# Reshaping an antibody against a helix-turn-helix regulator

The target is a helix-turn-helix transcriptional regulator from Fastidiosibacteraceae: MSISKNKLSAAQAISEITGHLYFGDMVKSLRMCDNISQAEMARSIGISRQYLCNIESGERKADVELALKFAEYLKHPKEFFISRLLEDQLYTAGLDYTITLKAS

The starting binder is an antibody Fv: VH: EVKLVESGGDLVKPGGSLKLSCAASGFTFSNYDMSWVRQTPDKRLEWVATISRSGKNTYYPDSVKGRFTISRDNAKNTLYLQIDSLKSEDTAIYFCARDDDDGGMDYWGQGTSVTVSS VL: DIVMTQSPATLSVTPGDRVSLSCRASQTIGKMLHWYQQKSHESPRLLIKFAKTLESGIPSRFSGSGSGSDFTLSINSVEPEDVGVYYCQNDNGATLTFGGGTKLEIK

Folding the sequences together gives this model.
Amino acid sequence: MSISKNKLSAAQAISEITGHLYFGDMVKSLRMCDNISQAEMARSIGISRQYLCNIESGERKADVELALKFAEYLKHPKEFFISRLLEDQLYTAGLDYTITLKAS
Amino acid sequence: EVKLVESGGDLVKPGGSLKLSCAASGFTFSNYDMSWVRQTPDKRLEWVATISRSGKNTYYPDSVKGRFTISRDNAKNTLYLQIDSLKSEDTAIYFCARDDDDGGMDYWGQGTSVTVSS
Amino acid sequence: DIVMTQSPATLSVTPGDRVSLSCRASQTIGKMLHWYQQKSHESPRLLIKFAKTLESGIPSRFSGSGSGSDFTLSINSVEPEDVGVYYCQNDNGATLTFGGGTKLEIK
Repeated sequence: MSISKNKLSAAQAISEITGHLYFGDMVKSLRMCDNISQAEMARSIGISRQYLCNIESGERKADVELALKFAEYLKHPKEFFISRLLEDQLYTAGLDYTITLKAS
Repeated sequence: EVKLVESGGDLVKPGGSLKLSCAASGFTFSNYDMSWVRQTPDKRLEWVATISRSGKNTYYPDSVKGRFTISRDNAKNTLYLQIDSLKSEDTAIYFCARDDDDGGMDYWGQGTSVTVSS
Repeated sequence: DIVMTQSPATLSVTPGDRVSLSCRASQTIGKMLHWYQQKSHESPRLLIKFAKTLESGIPSRFSGSGSGSDFTLSINSVEPEDVGVYYCQNDNGATLTFGGGTKLEIK
């Protein structure tokens, strides 16, 4: 399943500067492309606005469970969200790998 | 120029009902969550309702839940607040406010006065 | 709900004074705190968002500090036009709550 190019355009611009798509920036861009406020998303998935804000800014890292909730809420493939989460964690640790998830 | 104009405030009896309106102009209304905040005679501010920009989700404090209904008509650029089972403690100036995703309620209307007395 | 407590209730000052207004949350709210000014016979006006970020068009003599549960609004040099009531507002939950306000007046 593909992500709309328009939904990722702001995150892609950041990626072109840094060479990496940060998970928080991707989440923010997809939310904003769907015209969803940060407050609305936080309420809908059951987290505080502070928590979502910190995820989007990169000050806090999402876990797999939260990433799955984001994928469901924003209506994107789980595999895409999880691969971006893992790639971001590796990139932050200084490792530039591509992760592809295959359903078993 | 962002402009919010409330109307519909009145003097009403306890147990009555009232519908407030807020006409919005100068911005794309459907891009913003909207709120109602009231100011009681003692000058305290109390949030009473928020509605998402799509109109799909609404939020209320426990103090008004079940009696207040926020709604919006994005085609008419208008926000509404239906107030049922009015109580004396609902006496206040009711403000329409625009929620900014980047923080706070950045524009407020002039308010409309609701007085509940027997 | 998160209770927001402002102190002092009233602050009487002379123009040019440096003042600080306190706002305390009953539990941690991170930086999810906004400040508003309400002048007599006017609607509230957003001054500071996310504890520290000055809203566009607000004079630089206003500043905000704090995080967690203790927040301060400072006015570096008070001007007569700053007379009014200042409210803090919690934005970290399903419900939004305001402090009781601090009235700033000129002696």

The target site comprises Q38, E40, R43, S44, R49, Q50, C53 and Y73 in helices, and N35, S37 and S48 in loops. Numbering runs sequentially along each chain, without an antibody scheme. All structures and binding effects here are computed, not measured.

## Round 1: heavy-chain T to G at position 50; light-chain G to N at position 30

Problem: Heavy-chain T50 grazes target R43, and the light-chain G30 backbone hydrogen-bonds to target Q50. Do these mutations leave binding intact?

Solution: No, they severely impair predicted binding, so the starting design stays. The variant has no reliable placement on the target, leaving the cause open.

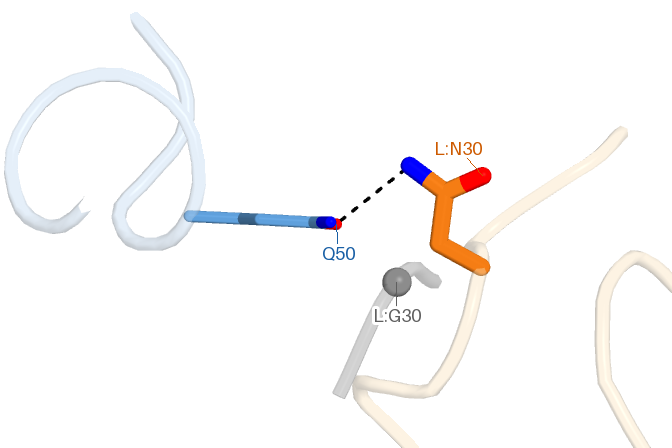
Light-chain G to N at position 30 near target Q50, with the old residue gray, the new orange and the target blue. In every panel, a dashed line is a polar contact in that particular model; some don't hold up in repeat predictions, and the text doesn't count them.

## Round 2: heavy-chain T to S at position 50, S to R at position 52; light-chain G to R at position 30

Problem: Heavy-chain T50 and S52 brush target R43 and E40 respectively, while light-chain G30 bonds to target Q50. Could these mutations boost affinity?

Solution: No, they are predicted to reduce it, and are dropped. No dependable complex emerges; the long arginines may crowd the interface.

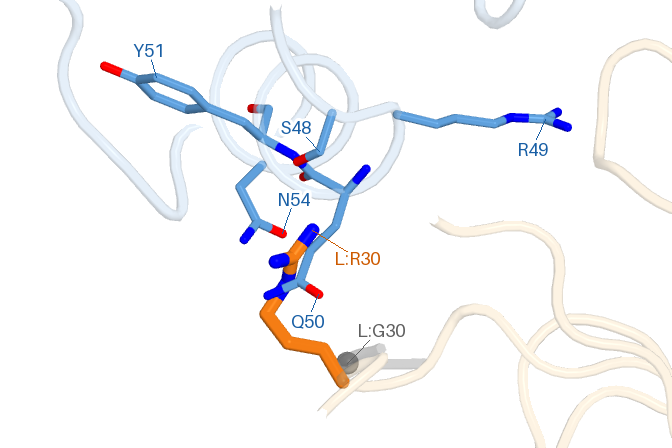
Light-chain G to R at position 30, overlaid on the earlier pose, near target S48, R49, Q50, Y51 and N54.

## Round 3: heavy-chain D to H at position 33; light-chain I to L at position 29

Problem: Heavy-chain D33 hydrogen-bonds to target S37, and light-chain I29 skims target Q50. Say what these mutations do to the interaction.

Solution: They greatly loosen the modelled interaction and are discarded. The binding geometry becomes uncertain, possibly through loss of the S37 bond.

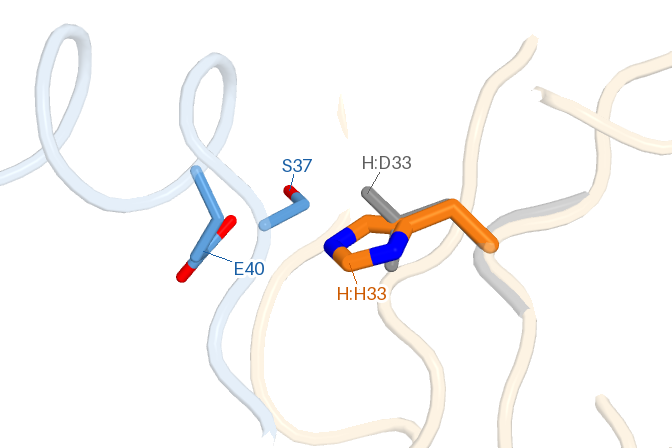
Heavy-chain D to H at position 33, overlaid on the earlier pose, near target S37 and E40.

## Round 4: heavy-chain D to E at position 101; light-chain F to S at position 50, L to Q at position 96

Problem: Heavy-chain D101 forms a salt bridge with target R31 and contacts S37, Q38 and R49. Light-chain F50 and L96 graze target R49 and R43 respectively. Is this variant worth pursuing?

Solution: Not for predicted binding, which is about unchanged; the starting design stays. Heavy-chain E101 keeps the salt bridge and a backbone bond to R49 but loses S37 and Q38. New backbone bonds to R49 elsewhere may compensate.

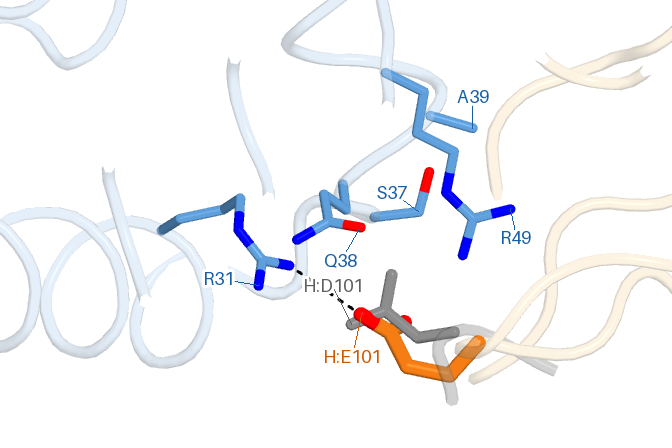
Heavy-chain D to E at position 101, near target R31, S37, Q38, A39 and R49.

## Round 5: heavy-chain Y to F at position 59

Problem: Heavy-chain Y59 rests against target R43. Claim: this variant and the best design so far bind about equally. True or false?

Solution: False; the variant is predicted to bind better and is carried forward. Phenylalanine lies against both target E40 and R43. Shedding the hydroxyl may let the ring settle along their hydrocarbon stems.

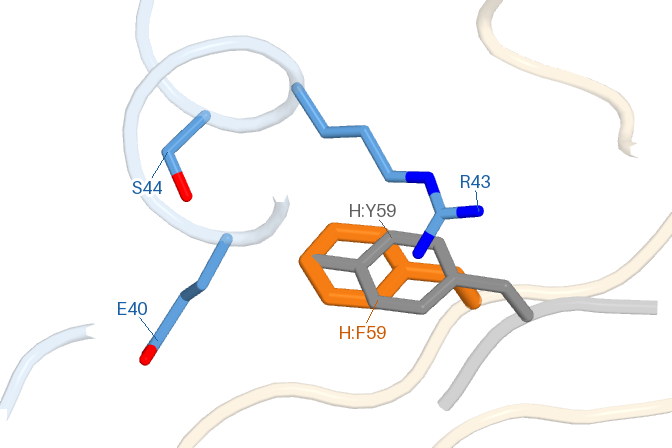
Heavy-chain Y to F at position 59, near target E40, R43 and S44.

## Round 6: heavy-chain D to T at position 33

Problem: Heavy-chain D33 bonds to target S37 but sits near E40, another negative charge. Does this mutation leave binding intact?

Solution: No, predicted binding falls sharply, so aspartate stays. As with histidine, no trustworthy pose results. The S37 bond probably outweighs any repulsion from E40.

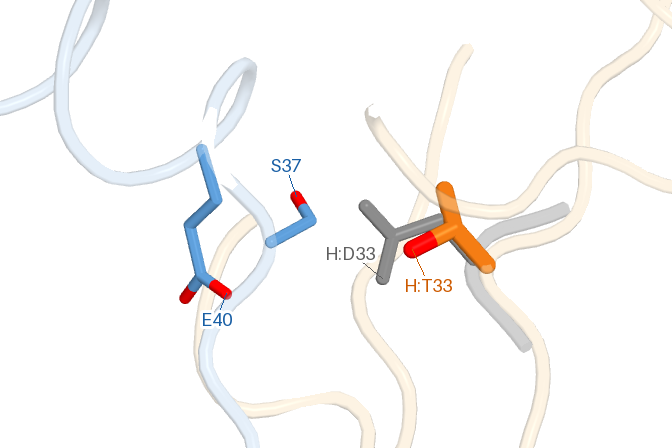
Heavy-chain D to T at position 33, overlaid on the earlier pose, near target S37 and E40.

## Round 7: light-chain M to F at position 32

Problem: Light-chain M32 nestles against target R49, Q50 and C53. Could this mutation boost affinity?

Solution: Yes, it is expected to, making this the best design so far. Phenylalanine touches the same residues, and its rigid ring may cover them better than flexible methionine.

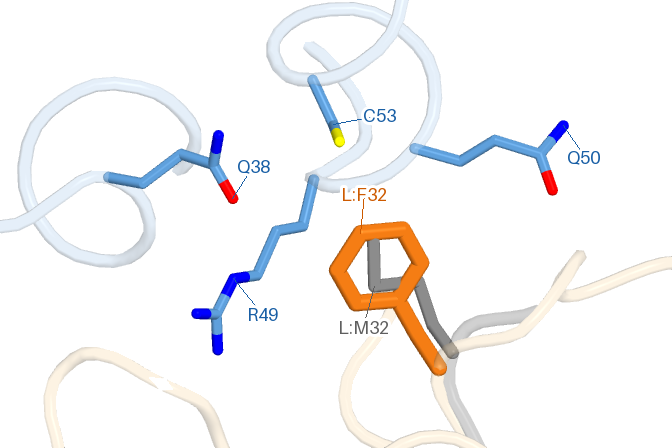
Light-chain M to F at position 32, near target Q38, R49, Q50 and C53.

## Round 8: light-chain I to L at position 29, F to S at position 32, N to D at position 92

Problem: Light-chain I29 skims target Q50, light-chain F32 covers target R49, Q50 and C53, and light-chain N92 bonds to the R49 and Q50 backbones. What do these mutations do to the interaction?

Solution: They loosen it drastically in the prediction and are dropped. No clear pose remains. Losing the ring is a plausible cause, though its effect is not isolated.

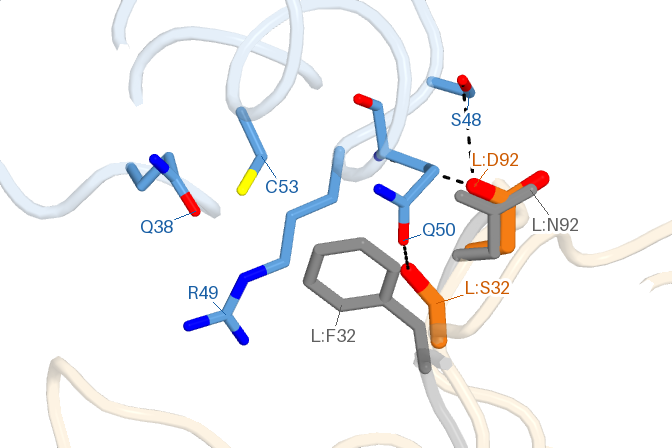
Light-chain F to S at position 32 and N to D at position 92, near target Q38, S48, R49, Q50 and C53.

## Round 9: heavy-chain S to N at position 52; light-chain A to F at position 94

Problem: Heavy-chain S52 touches target E40, and the light-chain A94 backbone bonds to target R43. Is this variant worth pursuing?

Solution: Yes, it is predicted to bind better, and both mutations are kept. Heavy-chain N52 adds a hydrogen bond to E40, while light-chain F94 retains the backbone bond and leans on R43. Either addition could explain the gain.

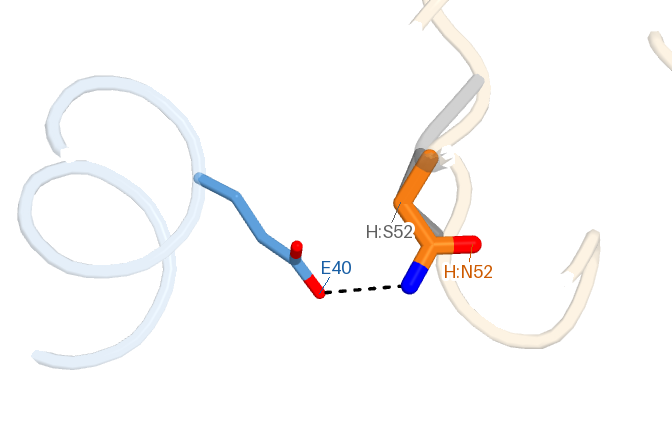
Heavy-chain S to N at position 52, near target E40.

## Round 10: light-chain F to Y at position 32

Problem: Light-chain F32 contacts target R49, Q50 and C53. Claim: this variant binds about as well as the best design so far. True or false?

Solution: False; its computed binding is far worse, so phenylalanine stays. Tyrosine keeps R49 and Q50 but loses C53, suggesting that the hydroxyl fits poorly here.

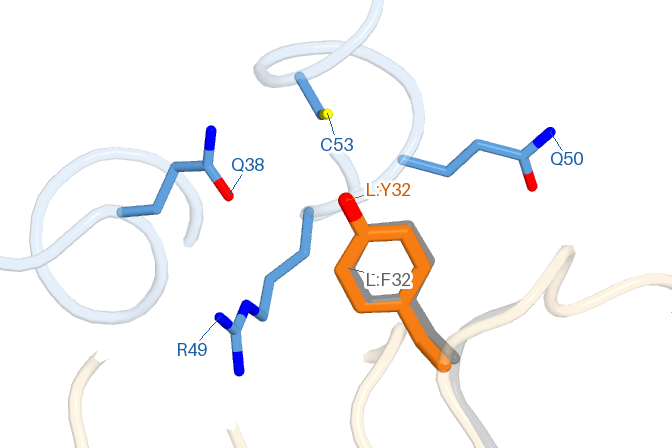
Light-chain F to Y at position 32, near target Q38, R49, Q50 and C53.

## Round 11: heavy-chain F to Y at position 59; light-chain F to W at position 32

Problem: Heavy-chain F59 lies against target E40 and R43, and light-chain F32 against target R49, Q50 and C53. Do these mutations leave binding intact?

Solution: No, they badly impair predicted binding, and neither is kept. Tyrosine gains a hydrogen bond to target S44 and tryptophan to Q50, but heavy-chain D101 loses its backbone bond to target R49. The larger side chains may shift the interface.

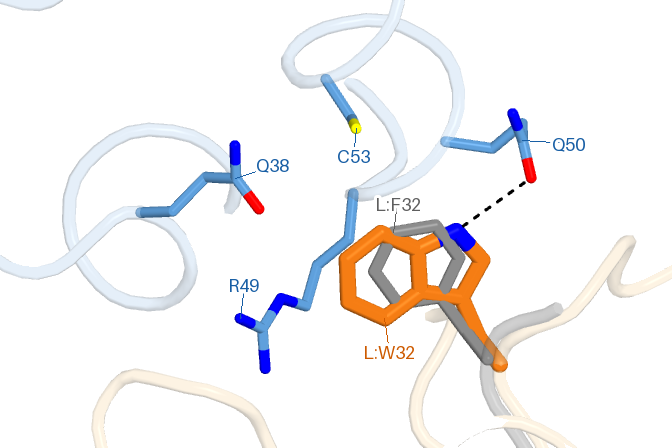
Light-chain F to W at position 32, near target Q38, R49, Q50 and C53.

## Round 12: heavy-chain R to K at position 53, K to S at position 56; light-chain T to D at position 28

Problem: Heavy-chain R53 touches and hydrogen-bonds to target N35, heavy-chain K56 makes no lasting contact, and light-chain T28 grazes target Q50. Could these mutations boost affinity?

Solution: Yes, predicted affinity rises, and all three are carried forward. Lysine touches N35 without the bond, while serine and aspartate add no contacts. Heavy-chain N57 gains a hydrogen bond to target S44, but the contacts do not clearly explain the improvement.

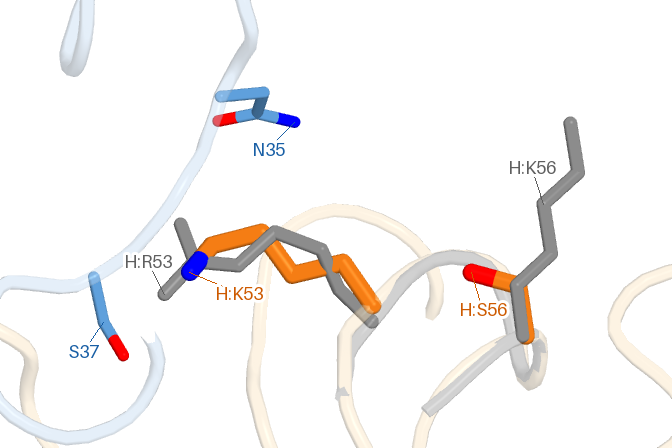
Heavy-chain R to K at position 53 and K to S at position 56, with target N35 and S37.

## Round 13: light-chain G to K at position 30, F to W at position 94

Problem: Light-chain G30 now only brushes target Q50, while light-chain F94 holds target R43 by ring and backbone. Say what these mutations do to the interaction.

Solution: They greatly weaken the modelled interaction and are discarded. The pose is unresolved; either position may lack room for added bulk.

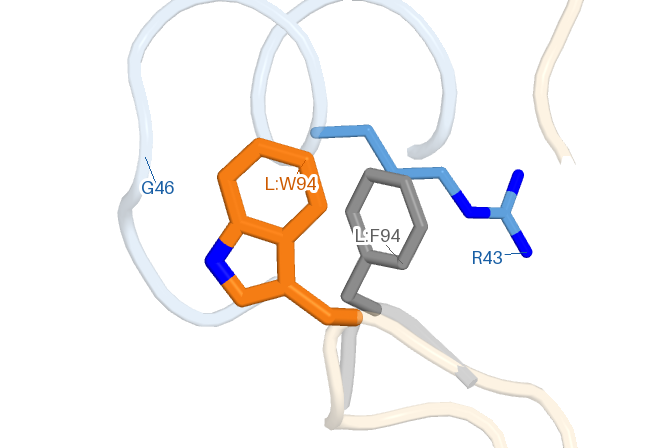
Light-chain F to W at position 94, overlaid on the earlier pose, near target R43 and G46.

## Round 14: heavy-chain F to T at position 59

Problem: Heavy-chain F59 spans target E40 and R43. Is this variant worth pursuing?

Solution: No, it is predicted to bind far worse, so phenylalanine stays. Threonine reaches only R43, and heavy-chain N57 loses its hydrogen bond to target E40. A short side chain apparently cannot replace the ring's broad surface.

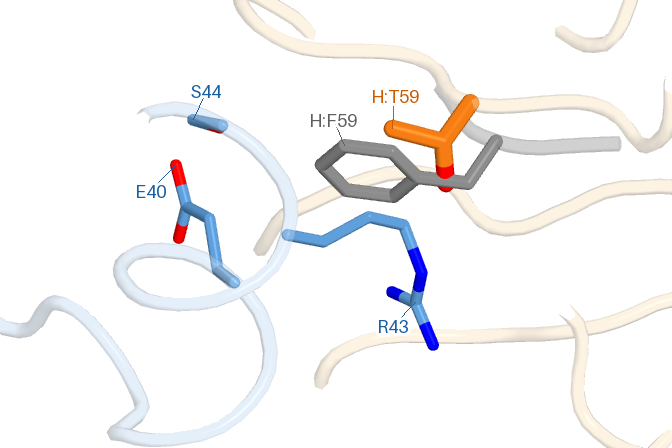
Heavy-chain F to T at position 59, near target E40, R43 and S44.

## Round 15: heavy-chain D to Q at position 101; light-chain D to N at position 28

Problem: Heavy-chain D101 touches target S37 and bonds through its backbone to R49; light-chain D28 skims target Q50. Claim: this variant binds about as well as the best design so far. True or false?

Solution: False; predicted binding is worse, and both aspartates stay. Glutamine merely grazes R49, while asparagine still skims Q50. The lost contacts or the reduced negative charge could be responsible.

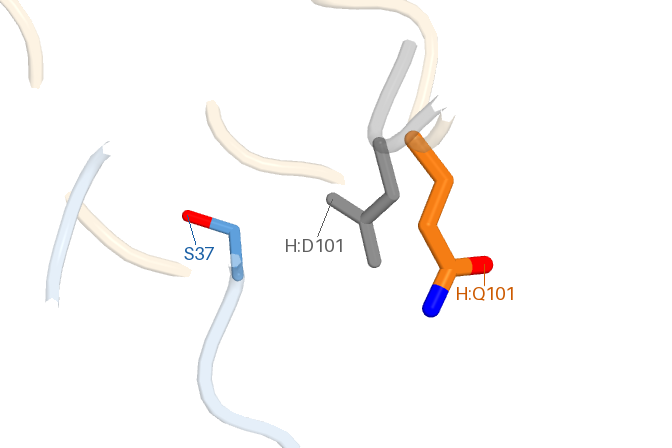
Heavy-chain D to Q at position 101, near target S37.

## Round 16: heavy-chain K to N at position 53, F to G at position 59

Problem: Heavy-chain K53 rests on target N35, and heavy-chain F59 on target E40 and R43. Do these mutations leave binding intact?

Solution: No, computed binding drops steeply, and neither is kept. Asparagine bonds to the N35 backbone, but glycine hardly reaches R43, and light-chain N92 and F94 lose backbone bonds. Given round 14, the missing ring is the likelier cause.

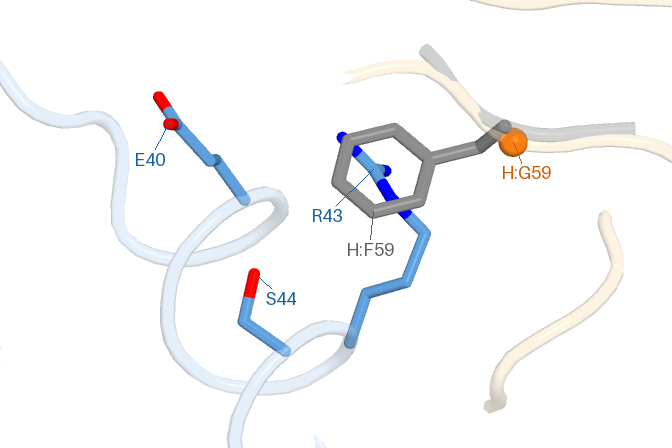
Heavy-chain F to G at position 59, near target E40, R43 and S44.

## What this target wants

The best design overall comes from round 12 and is predicted to bind far better than the start, with a confidently modelled interface: VH: EVKLVESGGDLVKPGGSLKLSCAASGFTFSNYDMSWVRQTPDKRLEWVATINKSGSNTFYPDSVKGRFTISRDNAKNTLYLQIDSLKSEDTAIYFCARDDDDGGMDYWGQGTSVTVSS VL: DIVMTQSPATLSVTPGDRVSLSCRASQDIGKFLHWYQQKSHESPRLLIKFAKTLESGIPSRFSGSGSGSDFTLSINSVEPEDVGVYYCQNDNGFTLTFGGGTKLEIK

It carries the mutations from rounds 5, 7, 9 and 12.

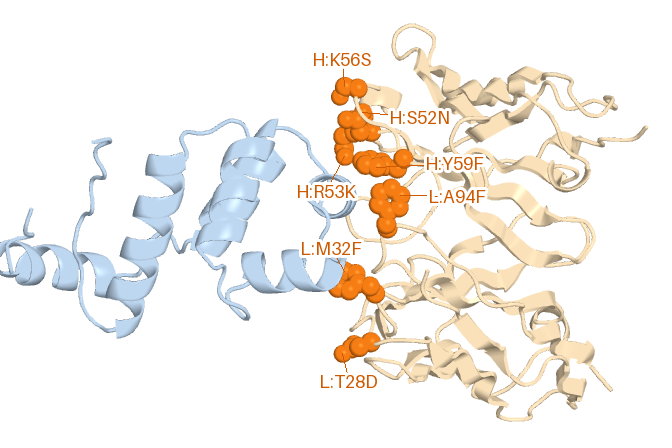
The final complex, with the target pale blue, the binder pale orange and side chains that differ from the start as orange spheres.

The predictions favor phenylalanine against the target's arginines: heavy-chain F59 on target E40 and R43, light-chain F32 on target R49, Q50 and C53, and, less certainly, light-chain F94 on target R43.

Around these rings, the favored design has polar partners. Heavy-chain D33 bonds to target S37, and heavy-chain N52 and N57 to target E40. Light-chain D91 and N92 hold target R49, along with the backbone of heavy-chain position 101, where an acidic residue appears suitable.

The predictions disfavor tyrosine at heavy-chain 59 or light-chain 32, removing either ring, and replacing heavy-chain D33. Tryptophan at light-chain 32 or 94 and replacements for light-chain G30 also look risky, although these are tested only alongside other mutations.